A helical minibinder against a bacterial YybH family protein

Target, a bacterial YybH family protein: MAAAWVGMLSLTGACQRSDRLTTAERTAIADTLTTLVTQAYDLRQADAPERLLALYPDSGRVISAVAGRVTTTRDTLAGEIRGFWERVGQNMREPRFELGSTYVDLITRDAAVVTLTYRIPHLTPRHTPHVVGGAWTMLWRRQNGRWRIVQEHLSDTPESTEPGPQATISHSSH

Starting binder: MTKEEVIEELKELEKEMKEVSALIVDAVLSGNPYIHIAVHFHSRLLQYLIAKYKAYQEELKKHE

Predicted structure:
Amino acid sequence: MAAAWVGMLSLTGACQRSDRLTTAERTAIADTLTTLVTQAYDLRQADAPERLLALYPDSGRVISAVAGRVTTTRDTLAGEIRGFWERVGQNMREPRFELGSTYVDLITRDAAVVTLTYRIPHLTPRHTPHVVGGAWTMLWRRQNGRWRIVQEHLSDTPESTEPGPQATISHSSH
Amino acid sequence: MTKEEVIEELKELEKEMKEVSALIVDAVLSGNPYIHIAVHFHSRLLQYLIAKYKAYQEELKKHE
Repeated sequence: MAAAWVGMLSLTGACQRSDRLTTAERTAIADTLTTLVTQAYDLRQADAPERLLALYPDSGRVISAVAGRVTTTRDTLAGEIRGFWERVGQNMREPRFELGSTYVDLITRDAAVVTLTYRIPHLTPRHTPHVVGGAWTMLWRRQNGRWRIVQEHLSDTPESTEPGPQATISHSSH
Repeated sequence: MTKEEVIEELKELEKEMKEVSALIVDAVLSGNPYIHIAVHFHSRLLQYLIAKYKAYQEELKKHE
């Protein structure tokens, strides 16, 4: 009696939970995805635009929403990433990517939503300290063992209005 | 900070604000199809520089 019931429950549980993940598996995927982001955001590298673009599928539709605009193709997204690099990213001195709060929701073994905050403290070309940052929500899919962002939304952290001359530290730098 | 150091910081911020403003104009005039990205980021930097400039103006008043 008891052995038959345990056997039936074990078999049923395995079938119903084939796509469920353990806590350890969820943590490993979360670590993988946040590592991919932080490694791609090495803005000290001359190939930073290609590193960033590698987070996205090689072909097909991507959805990227930034600053009230929505990009729907990889080619347009590539142009926007290269435009960012040309005008802004390559002019950041001593940039560091700092990951803040991170939230990962696994939809399936091969699909996840990641929301994180980030900061990029740096110096301007005139050595003024500045921080850009924001909140980033990403829908990731895994295909052929590779995780790619298929949809995203980014918003910017408001510019600081905190009192005090933070430029004092920048202008006394040597 | 000494009064002289505050004055020097204000001068440097004035130069930087003018340069960033010129980058916004140059981006608009460039014909680059991704101009909105440059305008967006430079405009946000300019907001930050203005806030710092105001903070140094208040600091200067403490030396008056």

The site spanned a target helix bearing Glu80, Phe84, Arg87 and Val88, strand residues including Val66, His122 and His130, a loop at Arg126, and an acidic stretch from Asp156 to Glu162. The binder met it with two helices and their connecting loop. All structures and binding changes here were computed, not observed. Mutations were always in the binder, and every residue cited with a number of 64 or higher is the target's. Each variant was built on and compared with the working design, the best one up to that point.

The predicted effect of Glu12 to Ala with Lys15 to Arg, both in the first helix, was negligible, and neither was kept. Ala12 gave up a salt bridge to the target's Arg126, and Arg15 put a like charge near that residue, where Lys15 had packed. The bridge from position 12 therefore seemed dispensable.

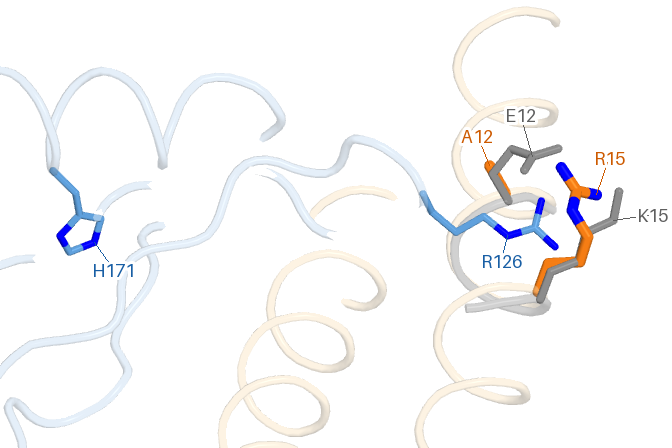
Glu12 to Ala and Lys15 to Arg near Arg126 and His171, with old side chains gray, new ones orange and target residues blue. Here and below, any dashes link polar atoms that lie close in one sampled model; the text counts only contacts that most of the models share.

Glu16 to Phe with Ala51 to Ile was predicted to be very detrimental to binding. Glu16 had hydrogen-bonded to the target's Thr124 and Thr128, which a phenyl ring cannot do, while Ala51 had only grazed Ser160. The variant had no reliable placement on the target.

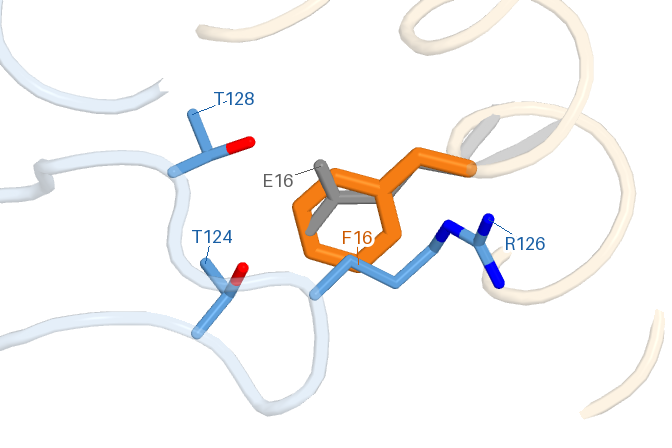
Glu16 to Phe, overlaid on the earlier pose, with target Thr124, Arg126 and Thr128.

His40 to Gln, Lys52 to Met and Tyr56 to Phe, all in the second helix, gave much worse predicted binding. The original residues had, respectively, hydrogen-bonded to the target's Asp156, rested on Thr128 and lain against Pro165. No dependable pose emerged to show which change mattered.

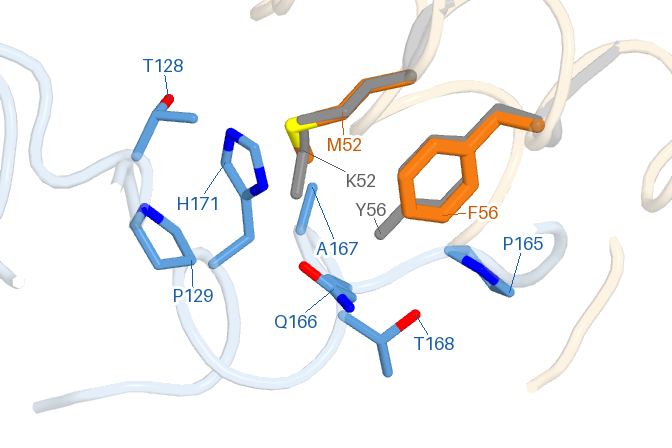
Lys52 to Met and Tyr56 to Phe, overlaid on the earlier pose, near target Thr128, Pro129 and Pro165.

Glu16 to Met with Arg44 to Pro sharply reduced modelled engagement, leaving the pose uncertain. Arg44 had formed a salt bridge with the target's Glu159 and a hydrogen bond to the Thr157 backbone. Proline offers neither and tends to break helices, and methionine lacks the carboxylate that Glu16 had presented to the threonines.

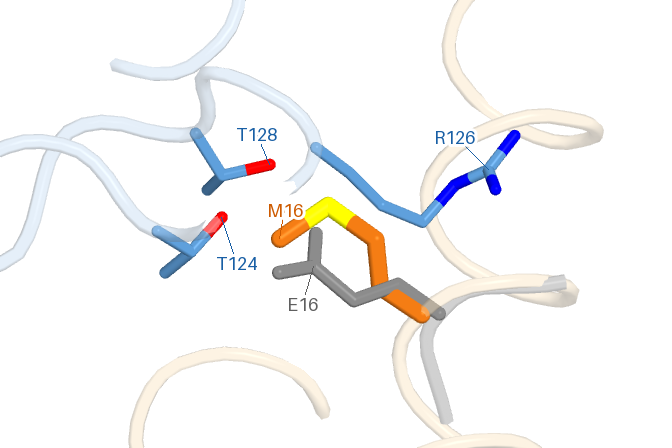
Glu16 to Met, overlaid on the earlier pose, with target Thr124, Arg126 and Thr128.

Ile35 to Gln with Ile37 to Arg, at the start of the second helix, was predicted to be highly beneficial, and this became the working design. Ile37 had packed against the target's Glu80 and Phe84. Arg37 kept those contacts, reached Val66 and hydrogen-bonded to Ser64, suggesting that a long chain with a polar tip suited this mixed surface. Gln35 just brushed Arg87, where Ile35 had made no lasting contact. The binder also shifted, bringing Tyr34 onto Thr76, His40 onto Ala67 and Phe41 onto Met92. Arg37 looked the likelier cause, but it was not tried alone.

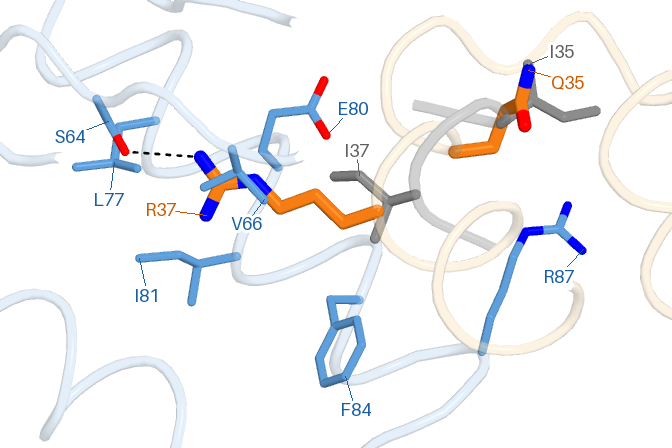
Ile37 to Arg and Ile35 to Gln, with target Ser64, Val66, Glu80, Phe84 and Arg87.

Ser30 to Gln, His42 to Glu and Arg44 to His made modelled binding far worse. Ser30 had hydrogen-bonded to the target's Arg87, and His42 had lightly touched Arg87 and Val88. The new pose was unreliable, but histidine, short and mostly neutral, was plausibly a poor substitute for arginine beside Asp156 and Glu159.

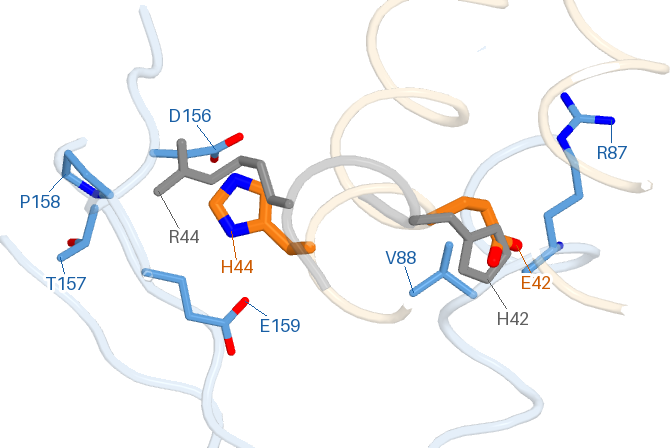
Arg44 to His and His42 to Glu, with target Arg87, Val88, Asp156 and Glu159.

His36 to Leu with Arg44 to His also greatly reduced predicted engagement and gave no trustworthy pose. Leucine could not supply the hydrogen bond from His36 to the target's Arg69. The recurrence of His44 cast suspicion on it without isolating it.

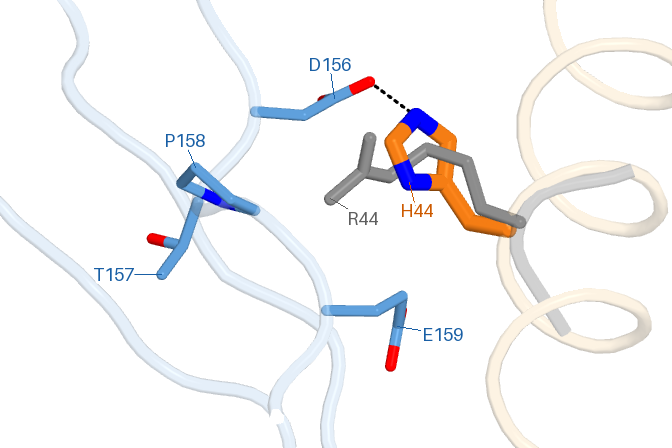
Arg44 to His beside target Asp156, Thr157, Pro158 and Glu159.

Phe41 to Val with Arg44 to Leu was expected to harm binding severely. Phe41 had sat in a hydrophobic pocket formed by the target's Phe84, Val88, Met92 and Val132. The binder could not be placed with confidence, but valine was probably too small for that pocket, and leucine offered the acidic stretch no charge.

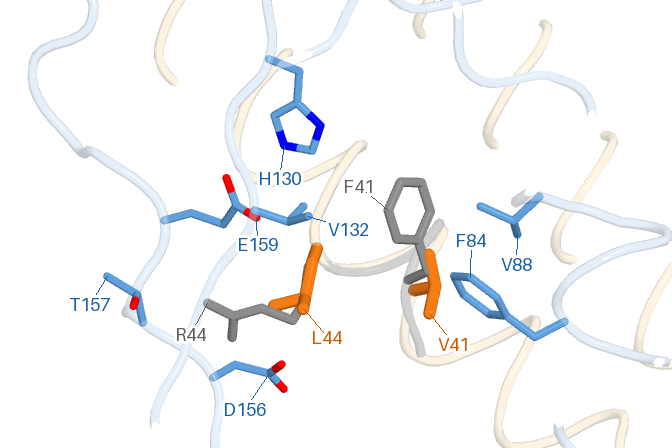
Arg44 to Leu and Phe41 to Val, overlaid on the earlier pose, with target Phe84, Val88, Val132, Asp156 and Glu159.

Ala27 to Arg with Phe41 to Gln was predicted to give much weaker binding, again without a settled pose. Ala27, in the first helix, had packed against the target's Arg87, so the mutation brought like charges together. Gln41 would have put a polar amide in place of a ring among hydrophobic residues.

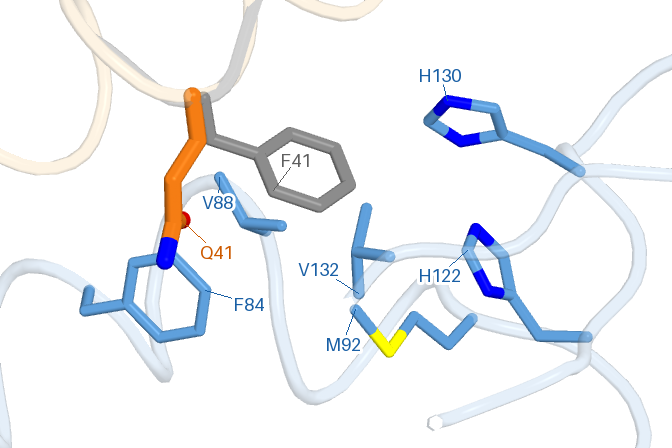
Phe41 to Gln, overlaid on the earlier pose, with target Phe84, Val88, Met92 and Val132.

The computed effect of Glu19 to Asp, Ser30 to Gln and Tyr34 to Met was a large loss of engagement. Asp19 kept the salt bridge to the target's Arg126 but no longer packed on it, and Gln30 lost the hydrogen bond to Arg87. In the loop, Met34 covered Thr76, Gly79 and Glu80 as tyrosine had. These modest changes did not explain so large a drop.

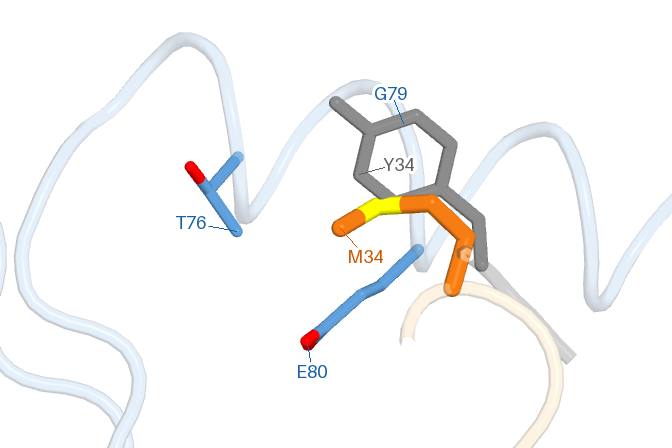
Tyr34 to Met against target Thr76, Gly79 and Glu80.

Ala27 to Asp, Phe41 to Leu and Gln47 to Thr were together predicted to be detrimental. Asp27 gained a salt bridge to the target's Arg87, and Thr47 packed on Glu159, which Gln47 had only grazed. However, Leu41 held Phe84 and Val88 without reaching Met92 or Val132, and Arg37 lost Ser64, Val66 and Glu80. An underfilled pocket and a looser Arg37 may have outweighed the gains.

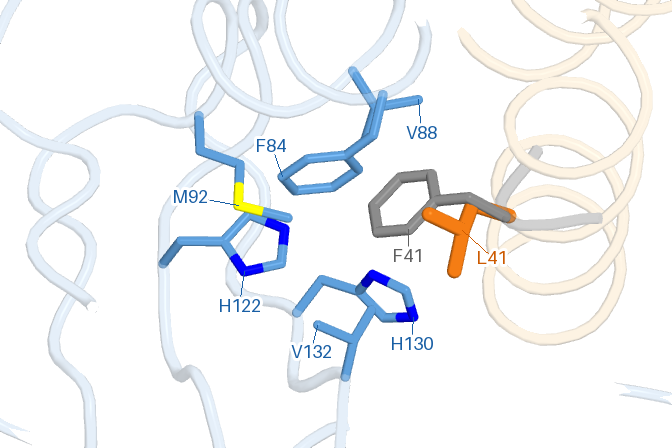
Phe41 to Leu among target Phe84, Val88, Met92 and Val132.

Lys15 to Arg, Glu16 to Ala and Arg37 to Phe gave far poorer predicted binding and no credible pose. Arg15 had been tolerated earlier, which pointed to the other mutations. These removed the side chains that hydrogen-bonded to the target's Thr124 and Thr128, and to Ser64.

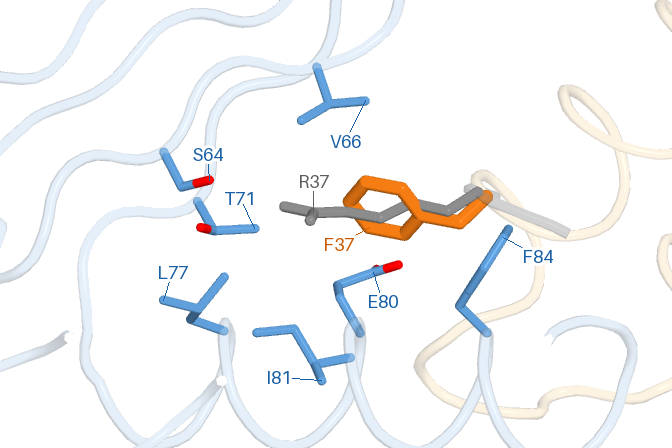
Arg37 to Phe, overlaid on the earlier pose, with target Ser64, Val66, Glu80 and Phe84.

Ala38 to Phe with Glu59 to Ile reduced modelled engagement. Phe38 extended alanine's contact with the target's Arg87 to Val88, but Ile59 let go of Pro165, where Glu59 had rested, and Tyr34 came off Thr76. The extra bulk at position 38 may have nudged the neighbouring loop.

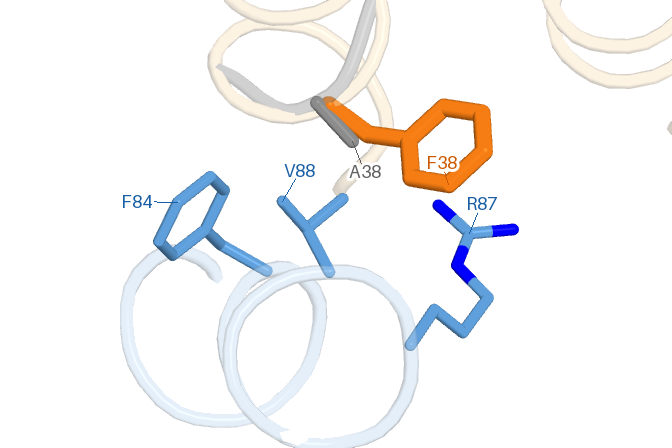
Ala38 to Phe beside target Phe84, Arg87 and Val88.

His36 to Phe, Phe41 to Tyr and Gln47 to Arg were expected to be beneficial, and all were carried into the new working design. Phe36 traded a hydrogen bond to the target's Arg69 for broader packing across Val66, Ala67 and Arg69. Tyr41 kept the pocket contacts, added His122 and His130, and hydrogen-bonded to His122, apparently matching the pocket's polar edge. Arg47 turned a glancing contact with Glu159 into a salt bridge. Elsewhere, Arg44 gained a bridge to Glu162, while Tyr48 lost a hydrogen bond to the Pro129 backbone. The credit could not be divided among the mutations.

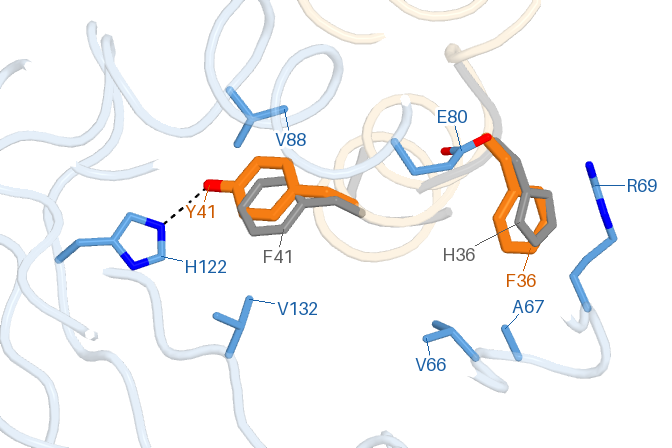
Phe41 to Tyr and His36 to Phe, with target Val66, Ala67, Arg69, Val88, His122 and Val132.

Tyr41 to Phe with Arg47 to Asp greatly weakened predicted binding. Phe41 lost the target's His122 and His130, Asp47 made no stable contact, and Arg44 lost its bridge to Glu162. Since phenylalanine had served in earlier working designs, a negative charge near Glu159 probably contributed to the drop.

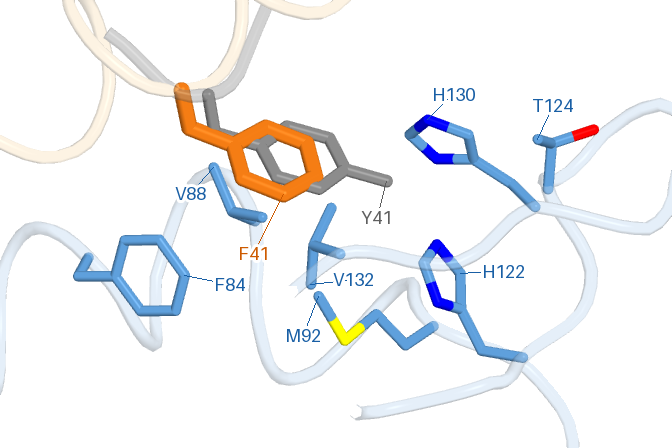
Tyr41 to Phe, with target Phe84, Val88, Met92, His122 and His130.

Ala27 to Arg, Ala38 to Ser and Arg44 to Lys left predicted engagement comparable, and were not kept. Arg27 formed a salt bridge to the target's Glu86 despite lying against Arg87, and Ser38 packed on Arg87 as alanine had. Lys44 retained only the packing on Asp156. Its positive charge may have sufficed, or the new bridge may have compensated. Tolerance of Arg27 here also made Gln41 the likelier problem in their earlier pairing.

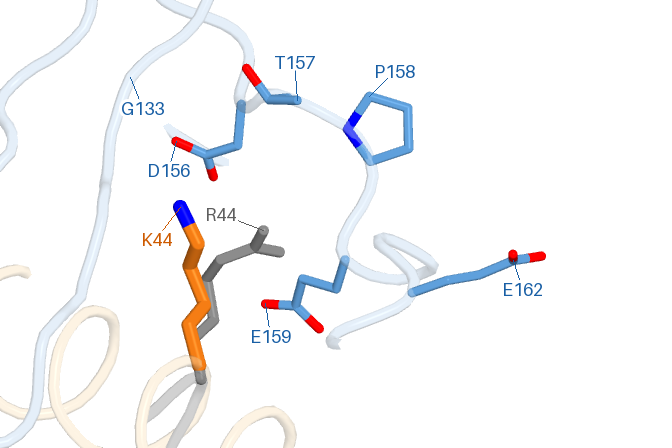
Arg44 to Lys beside target Asp156, Thr157, Glu159 and Glu162.

Glu16 to Leu, Glu19 to Gln and Tyr56 to Glu were predicted to be strongly detrimental, with no reliable pose. Tyr56 had no steady contact by this stage. The other mutations removed negative charges beside the target's Arg126, along with the group that bonded to Thr124 and Thr128, and seemed the more probable cause.

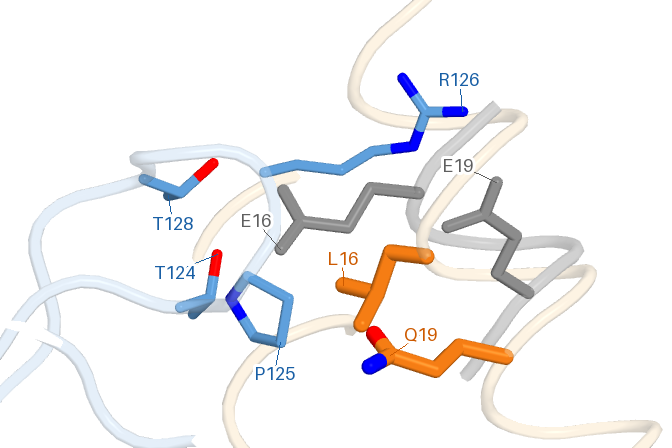
Glu16 to Leu and Glu19 to Gln, overlaid on the earlier pose, with target Thr124, Arg126 and Thr128.

Tyr34 to Thr, Tyr41 to Val and Arg47 to Trp gave much worse expected binding and an uncertain pose. The variant lacked the rings that had covered the target's Thr76, Gly79 and Glu80 and filled the Phe84 pocket, as well as the Arg47 charge facing Glu159. Any of these losses could have mattered.

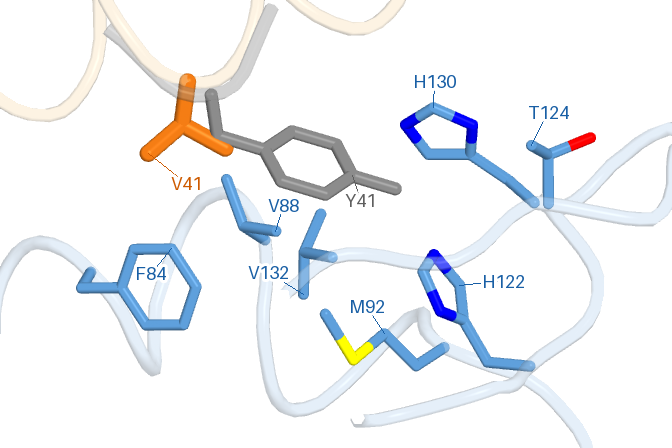
Tyr41 to Val, overlaid on the earlier pose, with target Phe84, Val88, Met92 and His122.

Ala27 to Tyr, Tyr34 to Arg and Arg44 to Glu greatly reduced computed engagement. Tyr27 packed on the target's Arg87, but Arg34 kept only Gly79. Glu44 lost the bonds to Thr157, Glu159 and Glu162 and merely grazed Glu159, consistent with charge repulsion. The binder shifted, and Arg37 gained a salt bridge to Glu80 but lost Ser64.

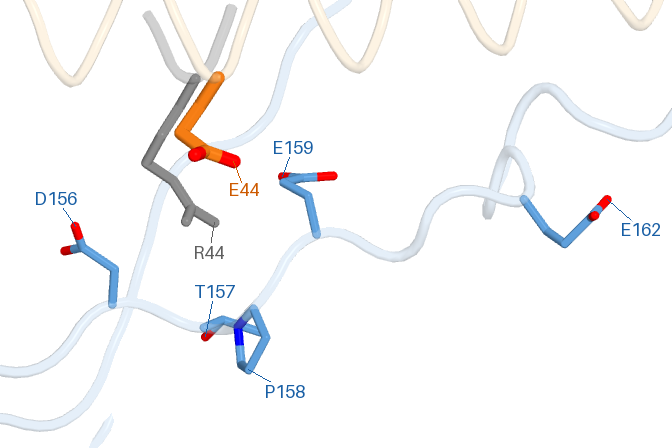
Arg44 to Glu beside target Asp156, Thr157, Glu159 and Glu162.

The best design overall carried Ile35 to Gln, His36 to Phe, Ile37 to Arg, Phe41 to Tyr and Gln47 to Arg. It was predicted to bind far better than the starting binder, with a confidently modelled interface.

Final binder: MTKEEVIEELKELEKEMKEVSALIVDAVLSGNPYQFRAVHYHSRLLRYLIAKYKAYQEELKKHE

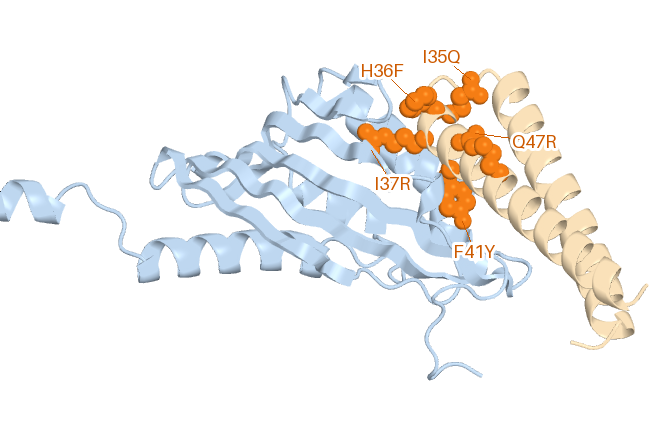
The final complex, with the target pale blue, the binder pale orange and side chains that differ from the start as orange spheres.

The predictions favored an interface carried mainly by the binder's second helix. Position 41 did best with an aromatic ring in the target's Phe84 pocket, particularly tyrosine reaching His122. Arginine at 37 spanned Phe84 and Ser64, with Phe36 and Tyr34 covering the surface nearby. Positive charges at 44 and 47 faced the acidic stretch around Glu159, and His40 bonded to Asp156. On the first helix, the favored residues were Glu16 against Thr124 and Thr128 and Glu19 against Arg126, while positions 12 and 15 tolerated change. Because mutations always came in groups, each preference remained an inference. The predictions argued against small or non-aromatic residues at 41, neutral or acidic ones at 44, an acid at 47 and hydrophobic replacements for Glu16.